Side-chain swaps in a minibinder against an Amycolatopsis carboxymuconolactone decarboxylase

The binder covers a surface of Amycolatopsis carboxymuconolactone decarboxylase formed by two distant parts of the chain: a short segment near the N-terminus, and a largely helical stretch near the C-terminus that is rich in glycine and alanine. All structures and outcomes described here are computed, and none has been tested by experiment.

Target sequence: MSHITVDPTKPGIIGLFAFRPETAKPLGELVETLLRGPSSLTTGERELIGAVVSQENDCRFCAEAHGAFSAAQIEGGAETVAAAKEDIASAPISDKLRALLKIALATRESGHSVTGALVENAKAAGASEADIHDTVLIASLFSLFNRYVDGLATDAPDQPEWYAGAAQALVAGGYGAISGAAQAQAA

Starting binder, 67 residues: NEYTEEEIEEILEEVREETEEAFENGDAEKLKELVQETFFFWYESGSEDAYAAFQEVIDKLKEALAQ

The predicted pose of the binder on its target:
């Protein structure tokens, strides 16, 4: 059902990365840097930002994958992720993360929707300028991935075990452990 | 796409041998490759033995990176 021919064993973004390694490489490096590099936001928190944006964009593959990645690394696990996908206002997360998620959802709608008031509220909740920068960039990057994955009608696994397995690989070895085709074929 | 039990055993024996060698050599990049290969083999085959092998490779990668 994909709009282009992809390896049927490589769902979602993974098939697209295998289809064109030249674009996969810089995208993979960016996601590794932004989601797993040094930050005052934990890796689980950054994955939650991506999962919430993906949920709101109705990208099932990205919402399920990054929800599982977040659940494996964030305090409260899958219950916290499910709550945040449902309603960030009542989710059991810090005030800082909640304020950043509001910025992420505004960014997803339009860069112009990120108001000075949203930024002031995030700073008052303890967010640094780096946290705000990264949140906007994560929301933008995941909107790119959501459109890419869904725009080519890629398959999303129905088995929760696939997303849980991908999360184990991600936690153990980063994005290179689940999409190594993008990194292995640079030459 | 269909694998016989003998084909699965042969592939998984190769994975175990490569995992042991990569671990002894401290080759974390090879271990990441093996995690990926074993994960997709499990997805393609549906084999519970492949899932167990996938988890063993993950454990070896974690151990290698903790050092």
């Amino acid at each position: 059902m994909s709009h282009i021919t992809v390896d049927p064993t490589k769902p979602g973004i993974i098939g697209l990365f295998a289809f064109r390694p030249e674009t996969a490489k810089p995208l993979g490096e960016l996601v590794e840097t932004l989601l797993r590099g040094p930050s005052s936001l934990t890796t689980g928190e950054r994955e939650l930002i991506g999962a919430v944006v993906s949920q709101e964009n109705d990208c099932r593959f990205c919402a399920e994958a990054h929800g599982a990645f977040s659940a494996a690394q964030i305090e409260g696990g899958a219950e916290t992720v499910a709550a945040a996908k449902e309603d960030i206002a009542s989710a059991p997360i810090s005030d800082k993360l909640r304020a950043l998620l509001k910025i992420a959802l505004a960014t997803r709608e339009s860069g112009h929707s990120v108001t000075g008031a949203l930024v002031e509220n995030a700073k008052a909740a303890g967010a640094s300028e780096a946290d705000i920068h990264d949140t906007v960039l994560i929301a933008s990057l995941f909107s790119l991935f959501n459109r890419y994955v869904d725009g080519l009608a890629t398959d999303a696994p129905d088995q929760p075990e696939w997303y849980a397995g991908a999360a184990q690989a991600l936690v153990a070895g980063g994005y290179g452990a689940i999409s190594g085709a993008a990194q292995a074929q640079a030459a | 796409n269909e694998y016989t039990e003998e084909e699965i055993e042969e592939i998984l024996e190769e994975v175990r041998e490569e995992t042991e060698e990569a671990f002894e050599n401290g080759d974390a990049e090879k271990l990441k490759e093996l995690v990926q290969e074993t994960f997709f083999f499990w997805y393609e085959s549906g084999s519970e033995d492949a899932y167990a092998a996938f988890q063993e490779v993950i454990d070896k990668l974690k151990e290698a990176l903790a050092q």

The binder presents its second and third helices to the target. Helix 2 reaches from target T9, P11 and I14, across W162, to the residues around I178. Helix 3 lies along target G165, Q168, A169 and A172. Each candidate is made from the running best and compared with it.

1. E44Y replaces a glutamate on binder helix 2 that rests against target T9. Against the running best, the variant wins on predicted affinity and is carried forward. The tyrosine also touches T9. Elsewhere, binder Q36 gains a hydrogen bond to the target's G176 backbone and contact with A177, while binder I58 reaches target A169 and V35 slips away from it. The benefit may come from this small resettling, since the contact at position 44 does not itself explain it.

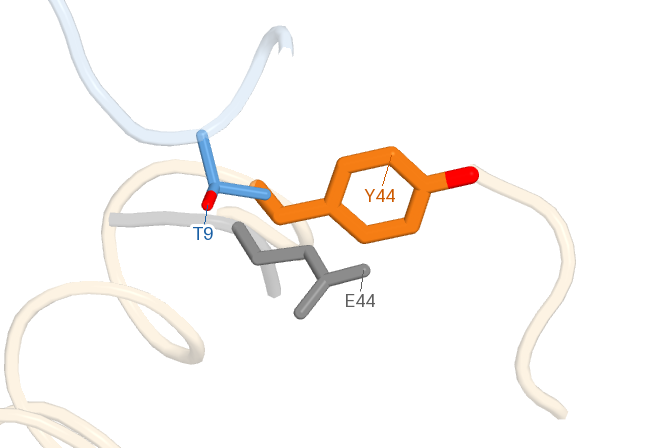
E44Y beside target T9, with the old side chain in gray, the new one in orange and the target in blue. Throughout, dashed lines are the polar contacts of just the one model drawn; some don't hold up in repeat predictions, and the text doesn't count them.

2. F54I swaps the helix 3 phenylalanine that covers target G165 and A169. The modelled interface is plausibly much less stable, and F54 stays. Isoleucine finds no lasting contact with the target, and binder Q55 loses a hydrogen bond to target Q168. Glycine and alanine leave a shallow, open face on a helix, which a broad ring can cover but a shorter, branched side chain apparently cannot reach.

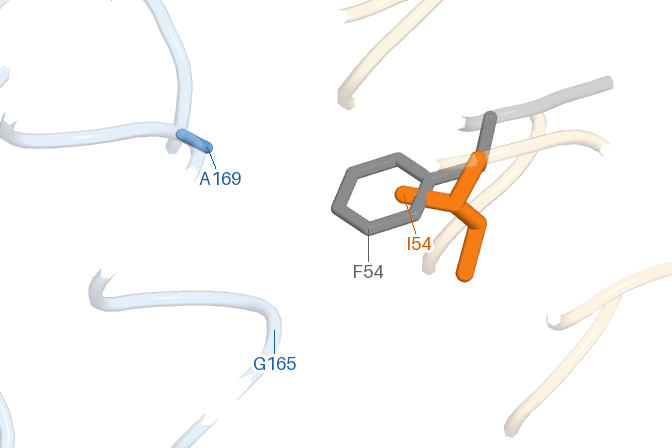
F54I with target G165 and A169.

3. Y43M changes a helix 2 tyrosine that touches target T9, P11, P157 and W162. The variant is predicted to leave the binder about as able to bind as before, and Y43 is retained. Methionine keeps only W162. Binder Q36 and F40 also give up some contacts, while V35 gains target A169 and F54 gains Q168. Either these gains offset the losses, or the tyrosine's reach into the loops contributes less than its spread suggests.

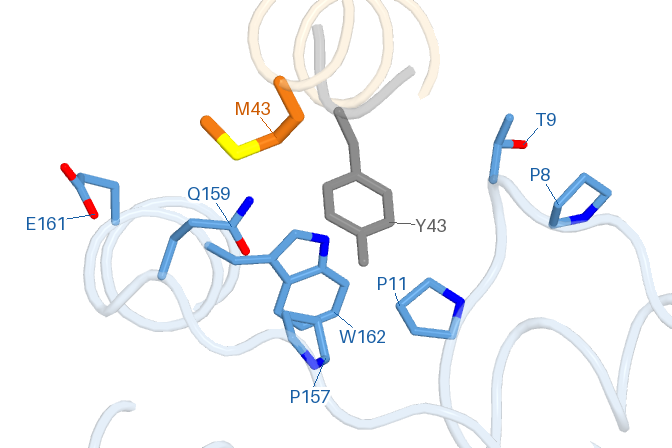
Y43M among target residues including T9, P11, P157 and W162.

4. Y44H puts histidine in place of the binder tyrosine lying against target T9. The computed affinity is lower than that of the running best, so the swap is dropped. Histidine still touches T9 and no other contact changes, which leaves the decline without a clear structural explanation.

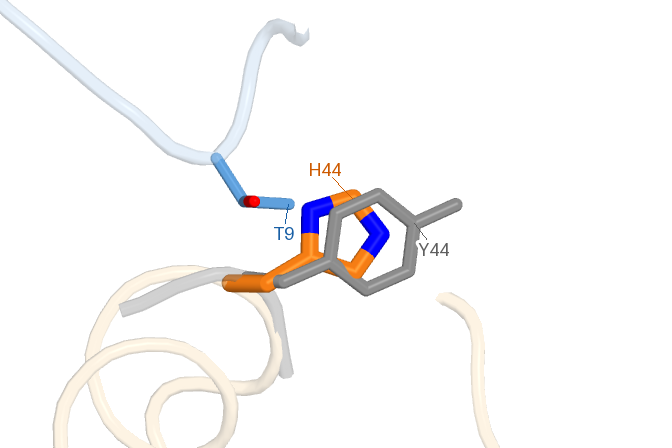
Y44H next to target T9.

5. F39M replaces the helix 2 phenylalanine that sits against target W162, G165 and A166. The predicted effect is beneficial, and this candidate becomes the running best. Methionine keeps W162 and A166, gives up G165 and reaches I178, while neighbouring binder F40 picks up target T9. A long, flexible hydrophobic chain seems better able than a rigid ring to span the space between W162 and I178.

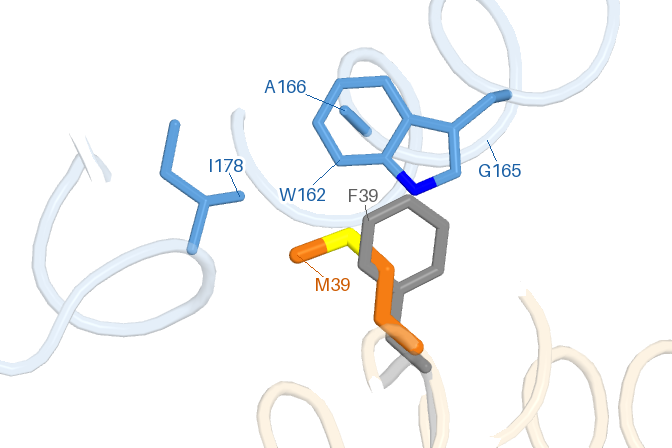
F39M with target W162, G165, A166 and I178.

6. Q36L removes a helix 2 glutamine that hydrogen-bonds to the backbone of target G176, S179 and G180 and to Q183, and also lies against A177, I178 and S179. With leucine in place, the target is predicted to be engaged far worse, and the swap is discarded. Leucine touches A177 and I178 but forms none of the hydrogen bonds. Binder K32 also loses target G176, and F54 loses A169. The exposed backbone here probably needs a polar partner, which a hydrocarbon side chain cannot supply.

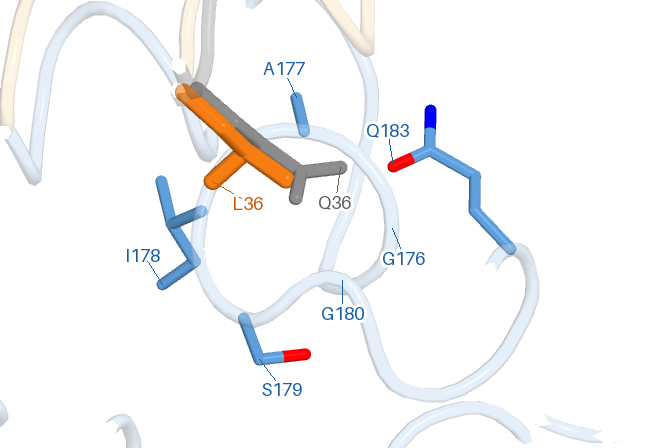
Q36L with target G176, A177, I178, S179, G180 and Q183.

7. V35M lengthens a helix 2 valine that only grazes target A169 and A177. The variant loses heavily on predicted affinity, and the running best stands. Methionine makes firmer contact with A169, but binder K32 comes away from target G176 and A177, and Q36 from I178. The larger side chain likely props the two surfaces apart, so that its own improved contact comes at its neighbours' expense.

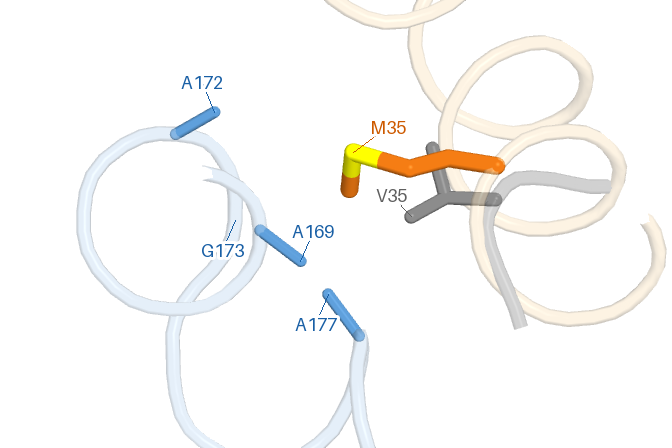
V35M facing target A169, A172, G173 and A177.

8. A28I enlarges a helix 2 alanine that has no sustained contact with the target. The modelled interface is plausibly as stable as before, and the swap is not adopted. Isoleucine does not engage the target either, so the added hydrophobic surface presumably has nothing there to bury against.

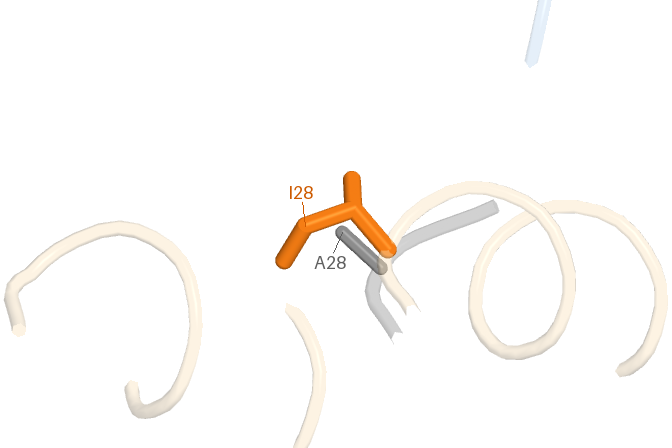
A28I, with no target residue near enough to be drawn.

9. I58V trims a methyl group from the helix 3 isoleucine that contacts target Q168 and A169. The variant is expected to bind about as well as the running best, which keeps I58. Valine preserves both contacts, suggesting that the extra carbon matters little. The hydrogen bond from binder Q55 to target Q168 disappears at no evident cost, so its loss is unlikely to be the main reason for the F54I result.

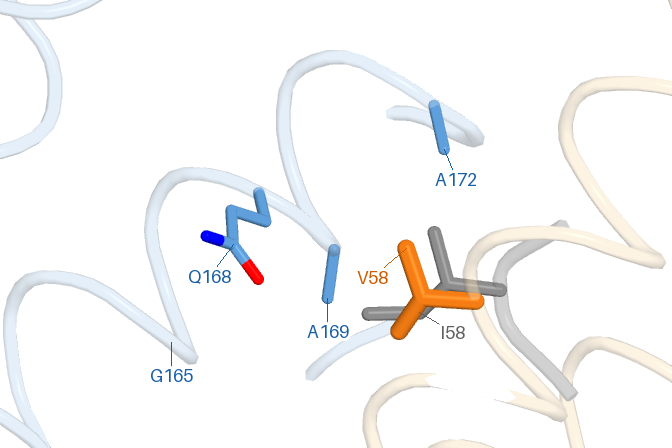
I58V with target G165, Q168, A169 and A172.

10. Y44F removes the hydroxyl from the binder tyrosine, which by now touches target P8 as well as T9. Predicted affinity is seemingly unchanged, and Y44 remains. Phenylalanine meets the same residues, so the hydroxyl appears dispensable.

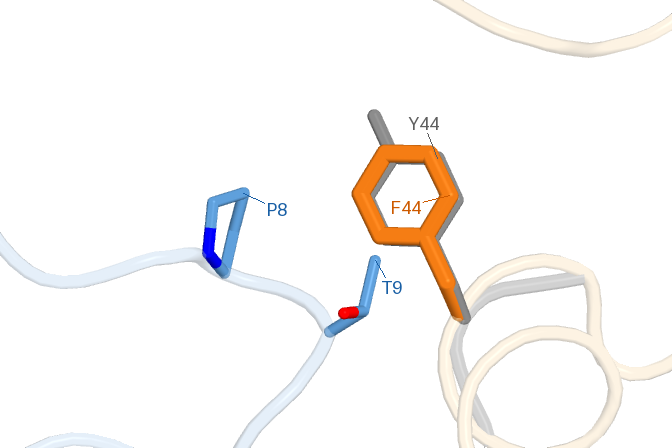
Y44F beside target P8 and T9.

11. Q36R/Q55M changes two binder glutamines together. Q36, on helix 2, holds the hydrogen bonds to target G176, S179, G180 and Q183, and Q55, on helix 3, bonds to target Q168. The computed verdict is favorable, and both swaps are carried forward. Arginine keeps the hydrogen bond to the G176 backbone, gives up the others and lies along I178, S179 and G180. Methionine rests against Q168 without bonding to it, and binder V35 settles onto target A169. Unlike leucine, arginine combines a long aliphatic stem with a hydrogen-bond donor, which may suit this site, but the gain cannot be assigned to either swap alone.

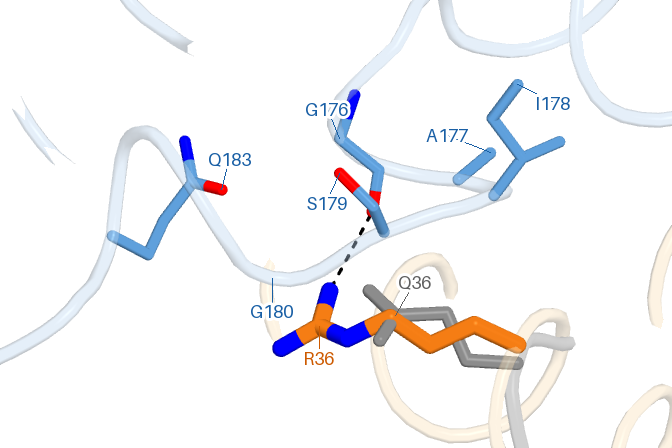
The Q36R swap of Q36R/Q55M, with target G176, A177, I178, S179, G180 and Q183.

12. Y44E restores the starting glutamate in place of the binder tyrosine against target P8 and T9. In the model, the target is engaged about as well as by the running best, which retains Y44. Glutamate holds T9 and lets go of P8. The advantage tyrosine showed in the first candidate does not recur, so it may depend on the rest of the interface, which has since changed at positions 36, 39 and 55.

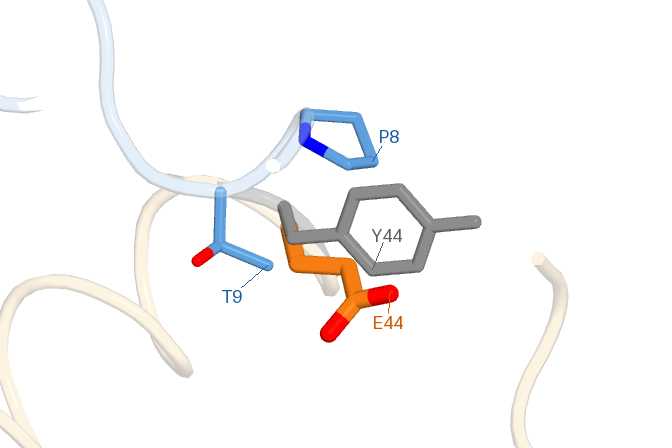
Y44E with target P8 and T9.

13. K62N shortens and neutralizes the helix 3 lysine that touches target A172. The variant ties with the running best on predicted affinity and is not taken up. Asparagine also touches A172, suggesting that this peripheral contact needs neither the length nor the charge of lysine.

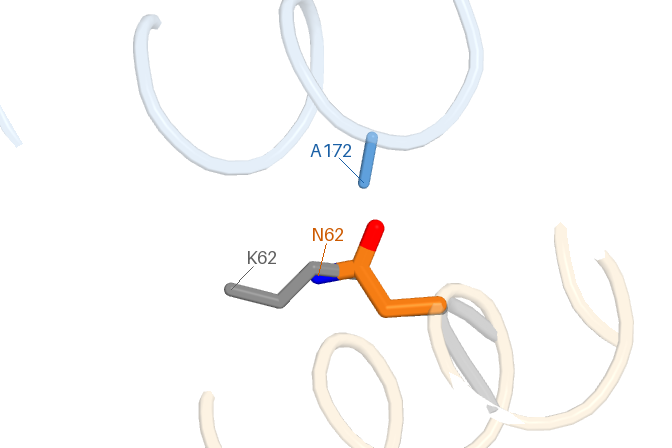
K62N next to target A172.

14. M39V replaces the binder methionine that spans target W162, A166 and I178. The predicted interface is plausibly far less stable, and M39 stays. Valine only brushes W162 and reaches neither A166 nor I178. Binder K32 loses target G176, although R36 gains A177. Phenylalanine and methionine both extend well into this site, so valine probably leaves a gap in the middle of the interface, and its β-branching is also less suited to a helix.

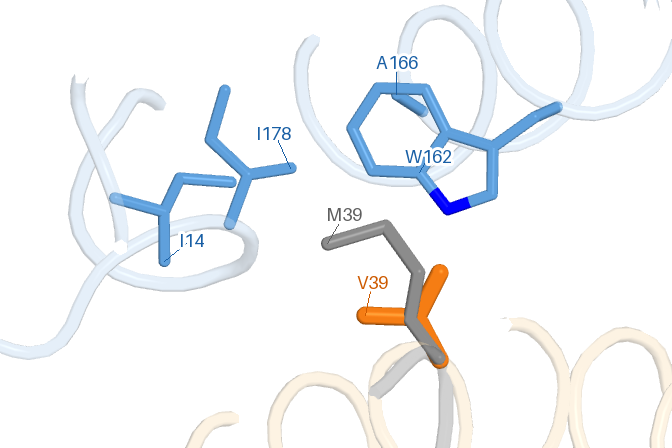
M39V with target I14, W162, A166 and I178.

15. R36W/W42L alters two helix 2 residues: the arginine that bonds to the target's G176 backbone and lies along I178, S179 and G180, and the tryptophan against target E161 and W162. The variant is predicted to leave the binder much less able to bind, and neither swap is kept. The new tryptophan touches A177 and I178 without the backbone hydrogen bond, and leucine makes no lasting contact with the target. Binder K32 and V35 lose contacts around target G176 and A177, though K62 gains a hydrogen bond to Q168. The change at position 36 resembles Q36L, but the loss of the ring at position 42 could matter as much, and the two effects cannot be separated.

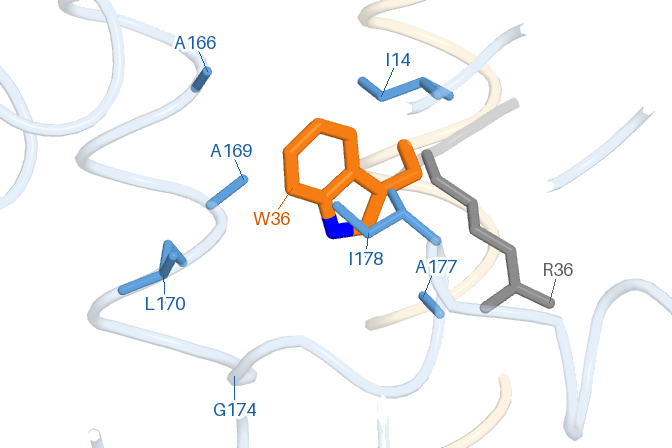
The R36W swap of R36W/W42L, with target residues including I14, A169, A177 and I178.

The best design overall is candidate 11, which carries Q36R/F39M/E44Y/Q55M. It is predicted to bind far better than the starting binder, and its interface is modelled with confidence.

Final binder: NEYTEEEIEEILEEVREETEEAFENGDAEKLKELVRETMFFWYYSGSEDAYAAFMEVIDKLKEALAQ

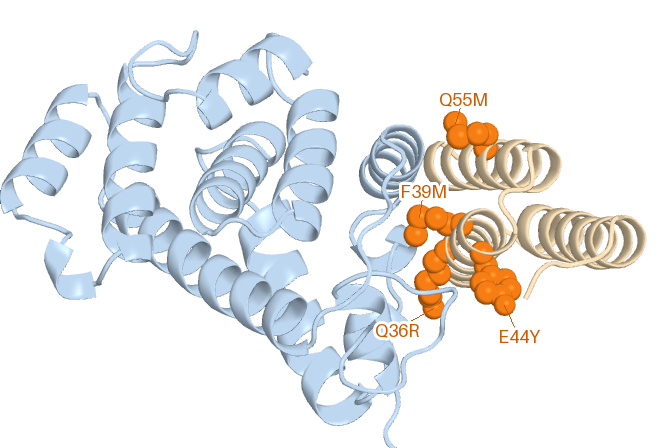
The whole final complex, with the target in pale blue, the binder in pale orange and the side chains that differ from the start as orange spheres.

The predictions favor a binder whose side chains complement the target's shallow C-terminal surface, with positions 36, 39 and 54 carrying the interface most clearly. Position 39 needs a long hydrophobic side chain, with methionine preferred for joining target W162, A166 and I178. Position 54 favors a broad ring over target G165 and A169. Position 36 favors a long polar residue that can hydrogen-bond to the G176 backbone, either glutamine or arginine, the latter tested only alongside M55. Position 35 is best kept small, and W42 is worth keeping against target E161 and W162, although its contribution is not isolated.

The predictions are more permissive at binder positions 28, 43, 58 and 62, each of which tolerates the swap tried, and at position 44, where phenylalanine and, in the final design, glutamate do about as well as tyrosine. They argue against short, branched residues at 39 and 54, a purely hydrophobic residue at 36, added bulk at 35 and histidine at 44.